Designing an antibody Fv against phage baseplate assembly protein V

The target is phage baseplate assembly protein V from Pseudomonadota, possibly a single domain of it: MSAAPFFGKYRGTVVNNIDPLQIGRIQAMVPDVAGLIPSSWAMPCVPVAGINMGVFTVPPIGAGVWMEFERGDPDYPIWVGGYWGSAAETPLLAHAVPPGL

The starting heavy and light chains, each numbered sequentially, are: VH: EVKLVESGGGLVKPGGSLKLSCAASGFDFSISATSWVRQTPEKRLEWVATILPGEDAAYSLDSVKGRFTFFRDNARNTLYLQMSSLRSEDTAMYFCSRRDFITFDTYWGQGTLVTVSS VL: DVLMTQTPLSLPVGLGDQASISCRSSQSLVFGNFIDNLEWYLQKPGQSPKLLIYKASNRASGVPDRFSGSGSGTDFTLKISRVEAEDLGVYYCFQGLHTPSTFGGGTKLEIK

Predicted complex (target, then binder):
């Protein structure tokens, strides 16, 4: 019998961002999927990618990431975006007061 | 060098409270996974909780939820465990530990003894 | 909860002897491309536990090669090829794949 698939988005925490293939992969802790064991290397879902073109951004260790799994298979994780855990984690400039008011 | 030092243990009556500390040095506290593990008088080891890097909430045993509160203070490089409604089965040596998932290096403190007895 | 059962509970040995410790889990520890997520710890007298083996068979940094881990799925073995005095203490297996994380009951390695 196969394991149940993991569809949808799961919260993860980055625990390793030193991808030996240098293609923006990370390992994350996803407790709802695999307890306190790091995931397989998760492929980045970036806004755009092509030969010598695209957005290359690697989240730091401790960052919150949204995880998905290719066809629900937990051996093929994808990190698909980030999240902040609180307002204190957000960039300071996101809260700037507009000038002239 | 990596160093973890637990403190705050002692003798307390059932229903009482204690606050444990784990002072850490020699590693980047903000990027480490840190855990509490306790050892009973019978020498059984029991995982209690883990706090992941970048998170404030802990993953913990159901039996301690609502009684134990876990904190991390990155500015002081210190973990805290606030214990309340203590029971005799909470009697143990409490260790803190740290793991680096890049290298898989794992370090434990020396422990602090909590005794819950009438 | 995943039950981790170690045998034997006590293992008397002579120095230089081979030692073998068994750990069985109530559920499979395989996750992530057939990786067995089983760890072994040694607690020497008066000390805190120290990691010996991770992912069933990988020695942690600084662990002598006389220690070897094997097994898969639910059945795991730690072997010590020639026991030295510094190897004495209590050995624990551990799993973190299934929440809550759980330890085995321990195996005390002691001199006959």

None of these antibodies has been made or assayed, so every structure and binding effect is a prediction.

Problem: What happens when the starting design receives heavy P53S/F101W and light N37V?

Solution: Predicted affinity is far lower, and the starting design remains the parent sequence. In the parent, heavy P53 in CDR-H2 rests on target I61 and G62, heavy F101 in CDR-H3 on target V15, M29 and P38, and light N37 in CDR-L1 on target I37. The candidate cannot be placed reliably on the target, so its contacts are unknown and no single replacement can be blamed.

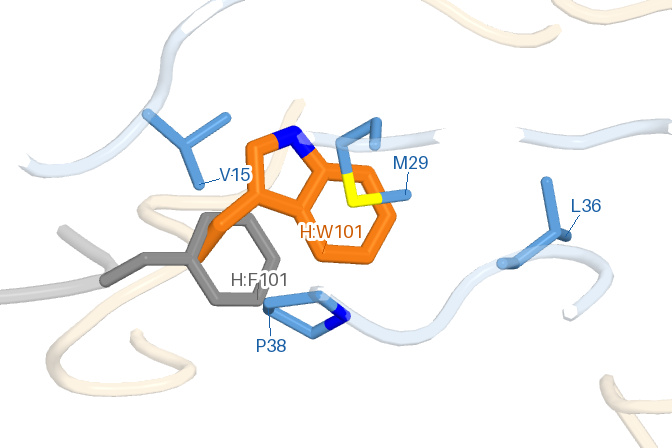
Heavy F101W beside target V15, M29, L36 and P38, with the old side chain gray, the new one orange and target residues blue. Here and below, any dashes link polar atoms that lie close in one sampled model; some don't hold up in repeat predictions, and the text doesn't count them.

Problem: How does a candidate with heavy T50K/L52I and light G32T fare?

Solution: It is a much poorer predicted binder and is dropped. Originally, heavy T50 and L52 in CDR-H2 touch target L36 and target T13 and M29, respectively, while light G32 in CDR-L1 makes a backbone hydrogen bond to target D75. A lysine charge beside a leucine could be costly, but with no dependable model of this complex, that is conjecture.

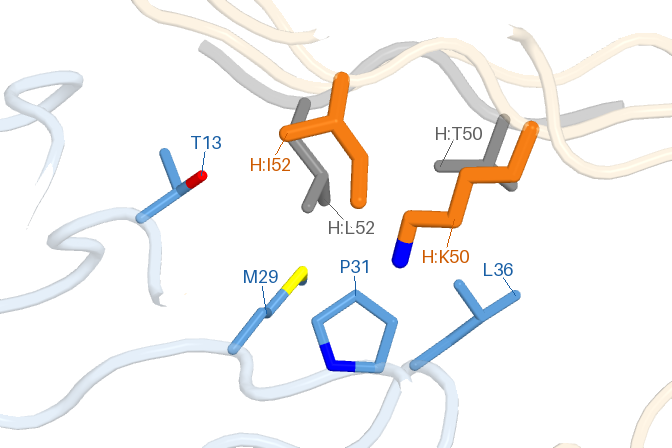
Heavy T50K/L52I near target T13, M29, P31 and L36.

Problem: What is the effect of heavy E55R with light G96A?

Solution: Predicted affinity is higher, and this candidate becomes the parent sequence. Heavy E55 in CDR-H2 forms a hydrogen bond to target T13. The arginine instead lies against target T13 and Y83, hydrogen bonds to Y83 and forms a salt bridge with target E89. Light position 96 in CDR-L3 keeps its backbone hydrogen bond with target L36. Reversing the charge near an acidic target residue plausibly helps, although the alanine may also contribute.

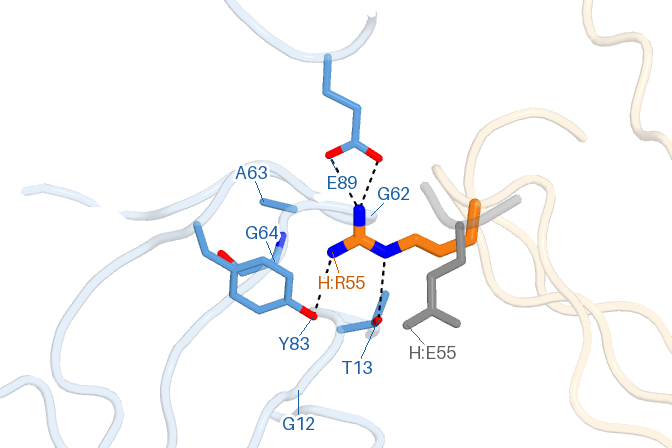
Heavy E55R among target residues including T13, Y83 and E89.

Problem: Does light N33S in CDR-L1 change anything?

Solution: Predicted affinity is about the same, and the parent stays. Serine loses the asparagine's packing against target D75 but preserves the hydrogen bonding to it, including that through the backbone. A smaller polar side chain seems sufficient here.

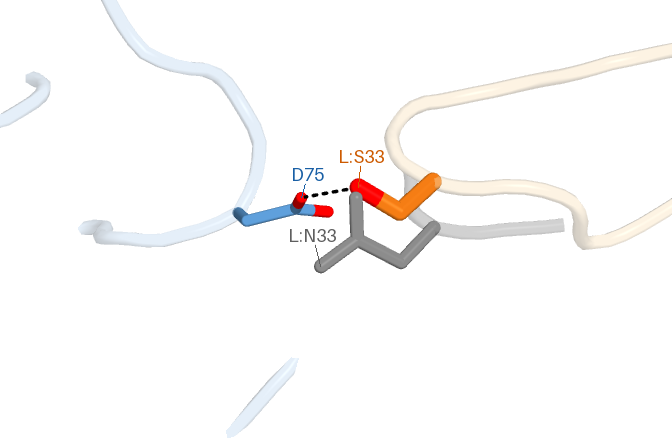
Light N33S next to target D75.

Problem: What follows from heavy I31L in CDR-H1?

Solution: The candidate is an equally good predicted binder, or nearly so, and is not adopted. Isoleucine packs against target I61, whereas leucine only grazes it, and light N33 also stops packing against target D75. Neither contact appears to matter much.

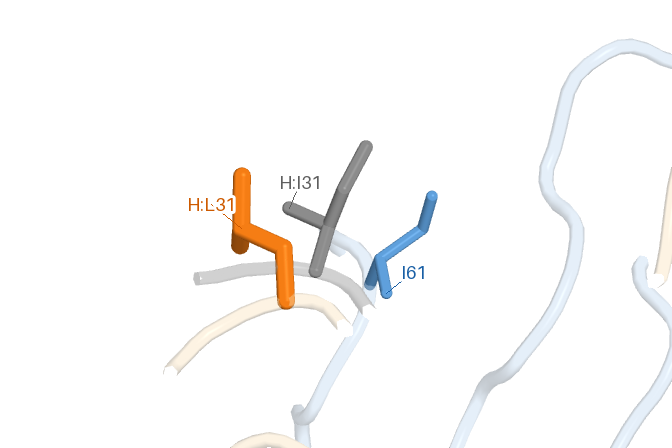
Heavy I31L next to target I61.

Problem: How does heavy F101Y compare with the parent sequence?

Solution: It is expected to be a stronger binder and is carried forward. Tyrosine covers target V15, M29 and P38 just as phenylalanine does, keeping an aromatic ring on this hydrophobic patch. Elsewhere, light A96 now packs against target L36. The gain belongs to this one replacement, but the contacts do not show what the added hydroxyl does.

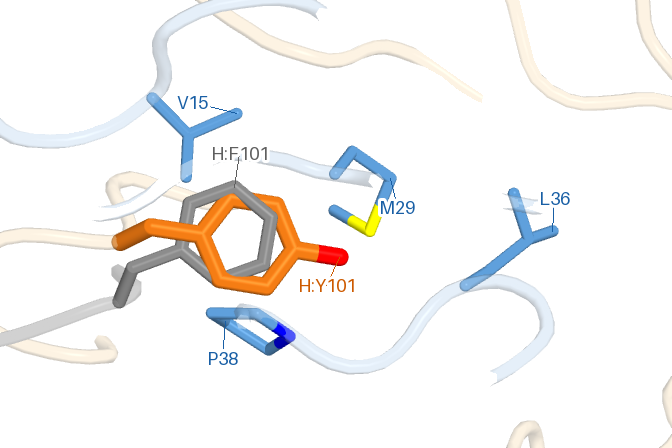
Heavy F101Y with target V15, M29, L36 and P38.

Problem: What does heavy P53S/Y101T/F104Y do?

Solution: Predicted affinity is much lower, so the parent is kept. Heavy S53 trades the proline's packing on target V15, I61 and G62 for a backbone hydrogen bond to target T13. Heavy T101 still meets target V15 and P38 but no longer reaches M29. Heavy position 104 in CDR-H3 loses its faint touch on target P38, and heavy R55 loses its contacts with target T13, G62 and E89. Stripping away so much nonpolar packing probably hurts, though the replacements cannot be judged separately.

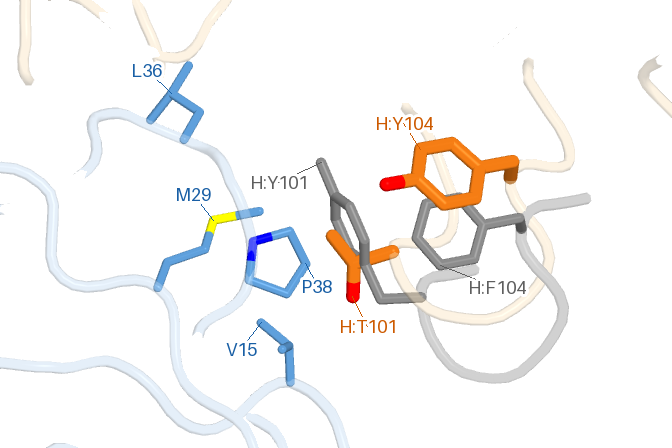
Heavy Y101T/F104Y with target V15, M29, L36 and P38.

Problem: How does the design respond to heavy R55K with light A96I?

Solution: This candidate is expected to be a far weaker binder and is discarded. Lysine stays against target T13 but lacks the arginine's salt bridge to target E89 and hydrogen bond to the target G62 backbone. Light I96 keeps the backbone bond with target L36, yet its packing shifts from L36 to I37. Heavy Y59 also leaves target L36, while light F31 and F34 gain contacts. Positive charge alone may be insufficient at heavy 55, or isoleucine may be too bulky at light 96.

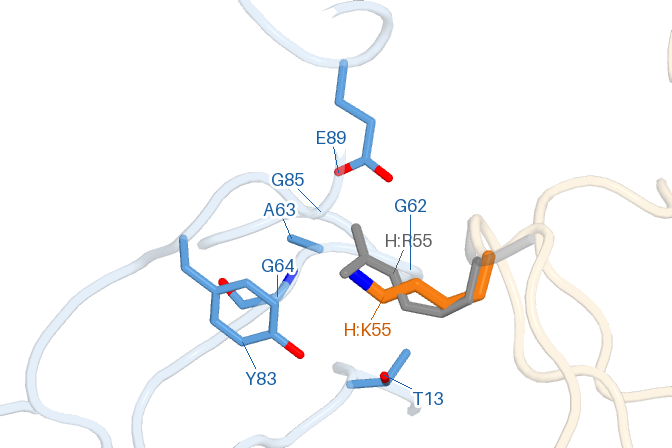
Heavy R55K among target residues including T13, G62 and E89.

Problem: What is the result of light F31V/N37L in CDR-L1?

Solution: The result is a much poorer predicted binder, and the parent stands. Light F31 spans target V33, A34 and P74, but valine reaches only P74. Light L37 touches target I37 as the asparagine does. Heavy R55 loses its bond to target G62, and light A96 its packing on target L36. Removal of the aromatic ring is the likelier cause, although it is not tested alone.

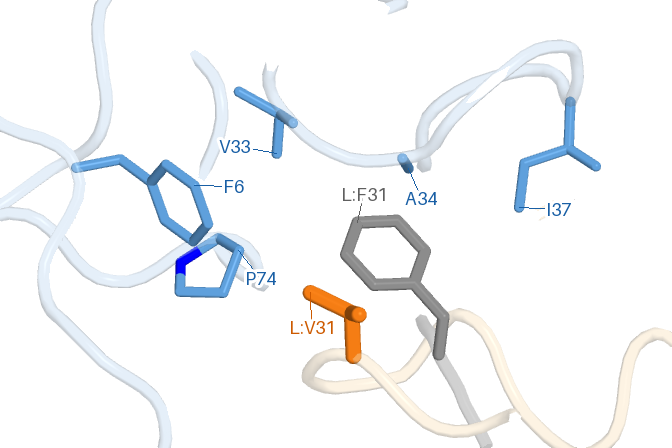
Light F31V with target F6, V33, A34, I37 and P74.

Problem: What about light F31W/L97I?

Solution: Predicted affinity is essentially unchanged, and neither replacement is kept. Tryptophan covers target V33, A34 and P74 like phenylalanine. In CDR-L3, light I97 retains the leucine's packing on target A34 and I37 and its backbone hydrogen bond with target G35. Both positions seem to accept a side chain of similar chemistry.

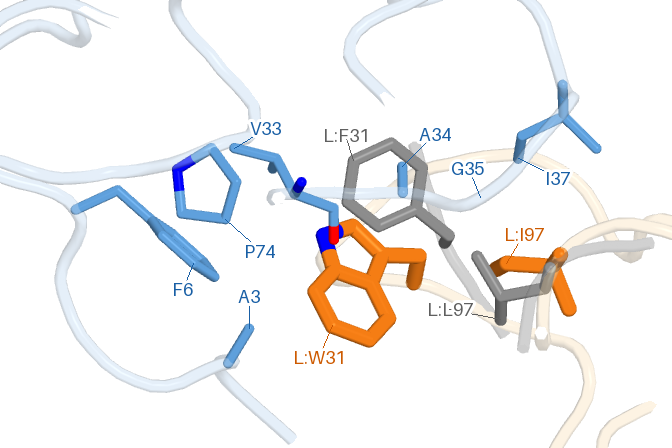
Light F31W/L97I near target residues including V33, A34, G35, I37 and P74.

Problem: Where does light N33S/N37Y/T99L leave the design?

Solution: It is expected to bind about as strongly as the parent sequence, which stays. Light S33 keeps the backbone bond to target D75 and adds further hydrogen bonding to it, and light Y37 stays on target I37. In CDR-L3, light L99 packs on target G35 and L36, where threonine only brushes G35. Light F31 gains target F6. However, heavy R55, Y59 and Y101 lose contacts with target G62, L36 and V15, respectively, so gains and losses may cancel.

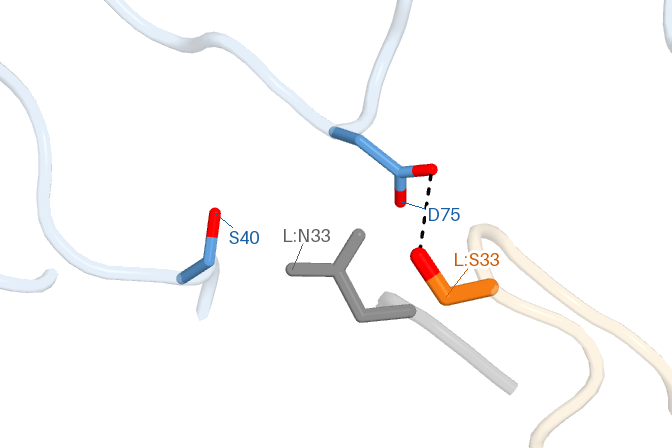
Light N33S with target S40 and D75.

Problem: How does heavy T50L combined with light F31W turn out?

Solution: Predicted affinity is lower, and the candidate is set aside. Heavy L50 adds target M29 to the threonine's contact with L36, and light W31 adds target M1 and F6 to the phenylalanine's contacts. These additions do not explain the decline. Since light F31W appeared harmless alongside L97I, suspicion falls on heavy T50L, perhaps because space there is limited.

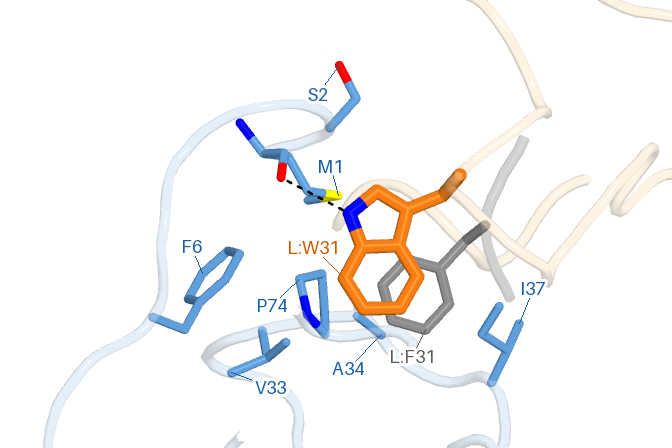
Light F31W near target residues including M1, F6, V33, A34 and P74.

Problem: What comes of heavy I31T/A33V with light S101P?

Solution: This is a better predicted binder and becomes the parent sequence. In CDR-H1, heavy T31 gives up most of the isoleucine's contact with target I61, while heavy V33 reaches target M29, with which alanine has no lasting contact. In CDR-L3, light P101 packs against target L36, which serine hardly meets. Modest nonpolar additions beside these hydrophobic residues are a reasonable explanation, but the credit cannot be divided.

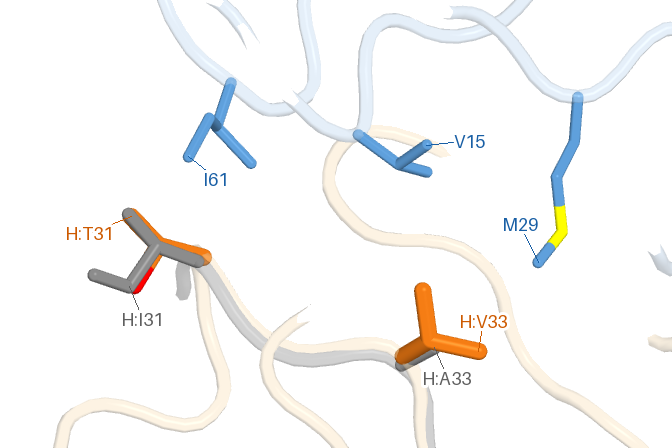
Heavy I31T/A33V with target V15, M29 and I61.

Problem: What does the design make of heavy T50I/G54V/F104L?

Solution: It is expected to be a weaker binder, so the parent is retained. Heavy I50 touches target M29 as well as L36. In CDR-H2, heavy V54 packs on target T13, G64 and Y83, where glycine only skims G62 and E89. Heavy L104 loses the slight contact with target P38. Although heavy R55 gains a backbone hydrogen bond to target E89, heavy L52 comes off target T13 and M29, and heavy Y59 off L36. The added bulk may displace neighbours that already fit.

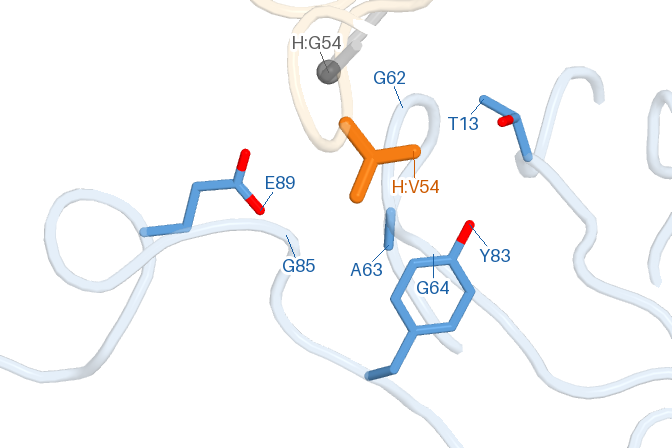
Heavy G54V among target residues including T13, G64 and Y83.

Problem: Do heavy D28T and light N58T make a difference?

Solution: Predicted affinity stays about level, and the parent is unchanged. These positions, in CDR-H1 and CDR-L2, make no persistent contact with the target before or after replacement, which fits the lack of effect.

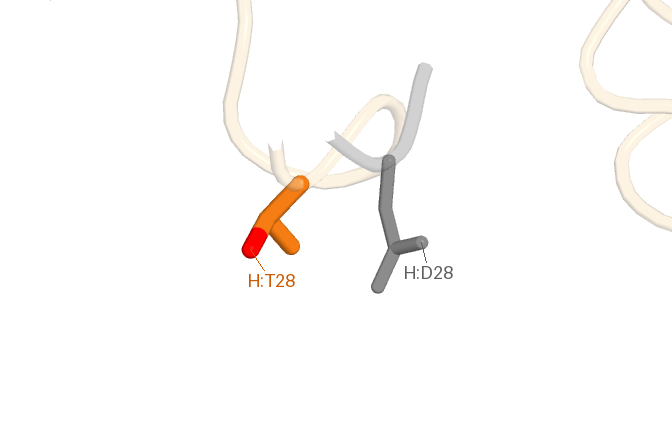
Heavy D28T, with no target residue near enough to be drawn.

Problem: How does heavy I102T with light N37Y perform?

Solution: It is a poorer predicted binder and is not kept. Heavy I102 in CDR-H3 packs against target N16, I18 and I61, but the smaller, polar threonine holds only N16. Light Y37 remains on target I37. Heavy V33 and L52 both lose target M29, while heavy R55 gains a hydrogen bond to the target G12 backbone. The lost hydrophobic packing looks like the main cost.

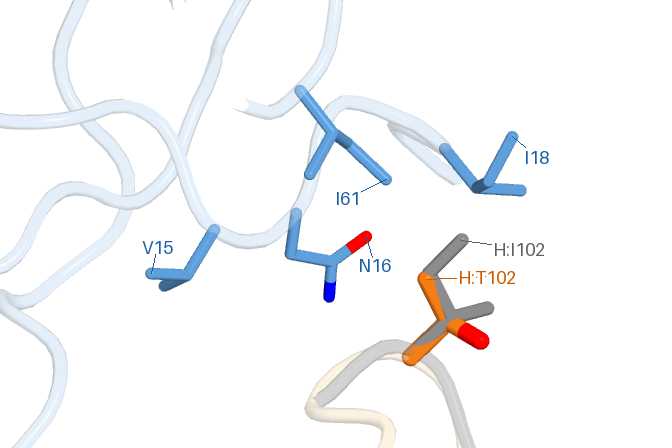
Heavy I102T with target V15, N16, I18 and I61.

Problem: What does light N37Y do by itself?

Solution: Predicted affinity is about the same, and the parent stays. Tyrosine keeps the contact with target I37 and extends to P38 without evident benefit. Because it is neutral on the same parent sequence, heavy I102T is the probable cause of the previous candidate's decline.

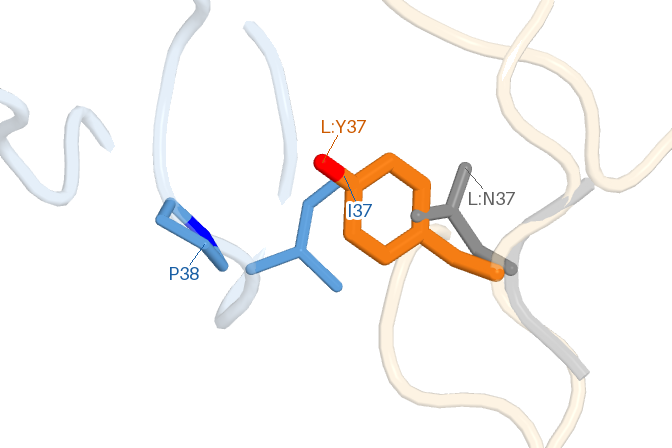
Light N37Y with target I37 and P38.

The best design carries heavy I31T/A33V/E55R/F101Y and light G96A/S101P. It is a far better predicted binder than the start, and its interface is modelled with confidence.

Its sequence is: VH: EVKLVESGGGLVKPGGSLKLSCAASGFDFSTSVTSWVRQTPEKRLEWVATILPGRDAAYSLDSVKGRFTFFRDNARNTLYLQMSSLRSEDTAMYFCSRRDYITFDTYWGQGTLVTVSS VL: DVLMTQTPLSLPVGLGDQASISCRSSQSLVFGNFIDNLEWYLQKPGQSPKLLIYKASNRASGVPDRFSGSGSGTDFTLKISRVEAEDLGVYYCFQALHTPPTFGGGTKLEIK

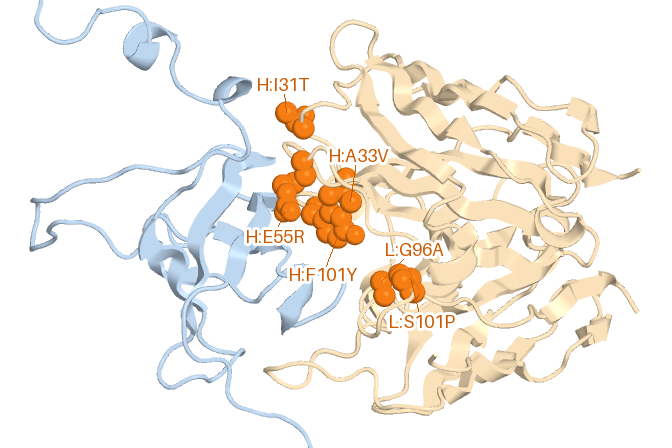
The whole final complex, with the target pale blue, the binder pale orange and side chains that differ from the start as orange spheres.

For this target, the predictions favor close nonpolar packing on two neighbouring surfaces. On the strands bearing target T13, V15 and M29, and the nearby I18 and I61, they favor tyrosine at heavy 101 and hydrophobic isoleucine at heavy 102, supported by heavy V33, L52 and P53. Arginine is favored at heavy 55, though its salt bridge to target E89 is not consistent, and in the final model it only packs against target T13.

Around the target loop from A34 to P38, the predictions favor enclosing target L36 with heavy W47, T50 and Y59 and light A96 and P101, while preserving the backbone hydrogen bond from light 96. An aromatic ring at light 31 and a branched nonpolar side chain at light 97 suit the surface around target A34 and I37. Asparagine or serine at light 33 serves target D75, and light 37 accepts asparagine or tyrosine.

The predictions argue against shrinking heavy 101, heavy 102 or light 31, enlarging heavy 50 or 54, placing serine at heavy 53, and pairing lysine at heavy 55 with isoleucine at light 96. These warnings come from combined replacements and are less certain position by position. Extra contacts alone do not raise predicted affinity, and they seem most useful when the existing packing stays in place.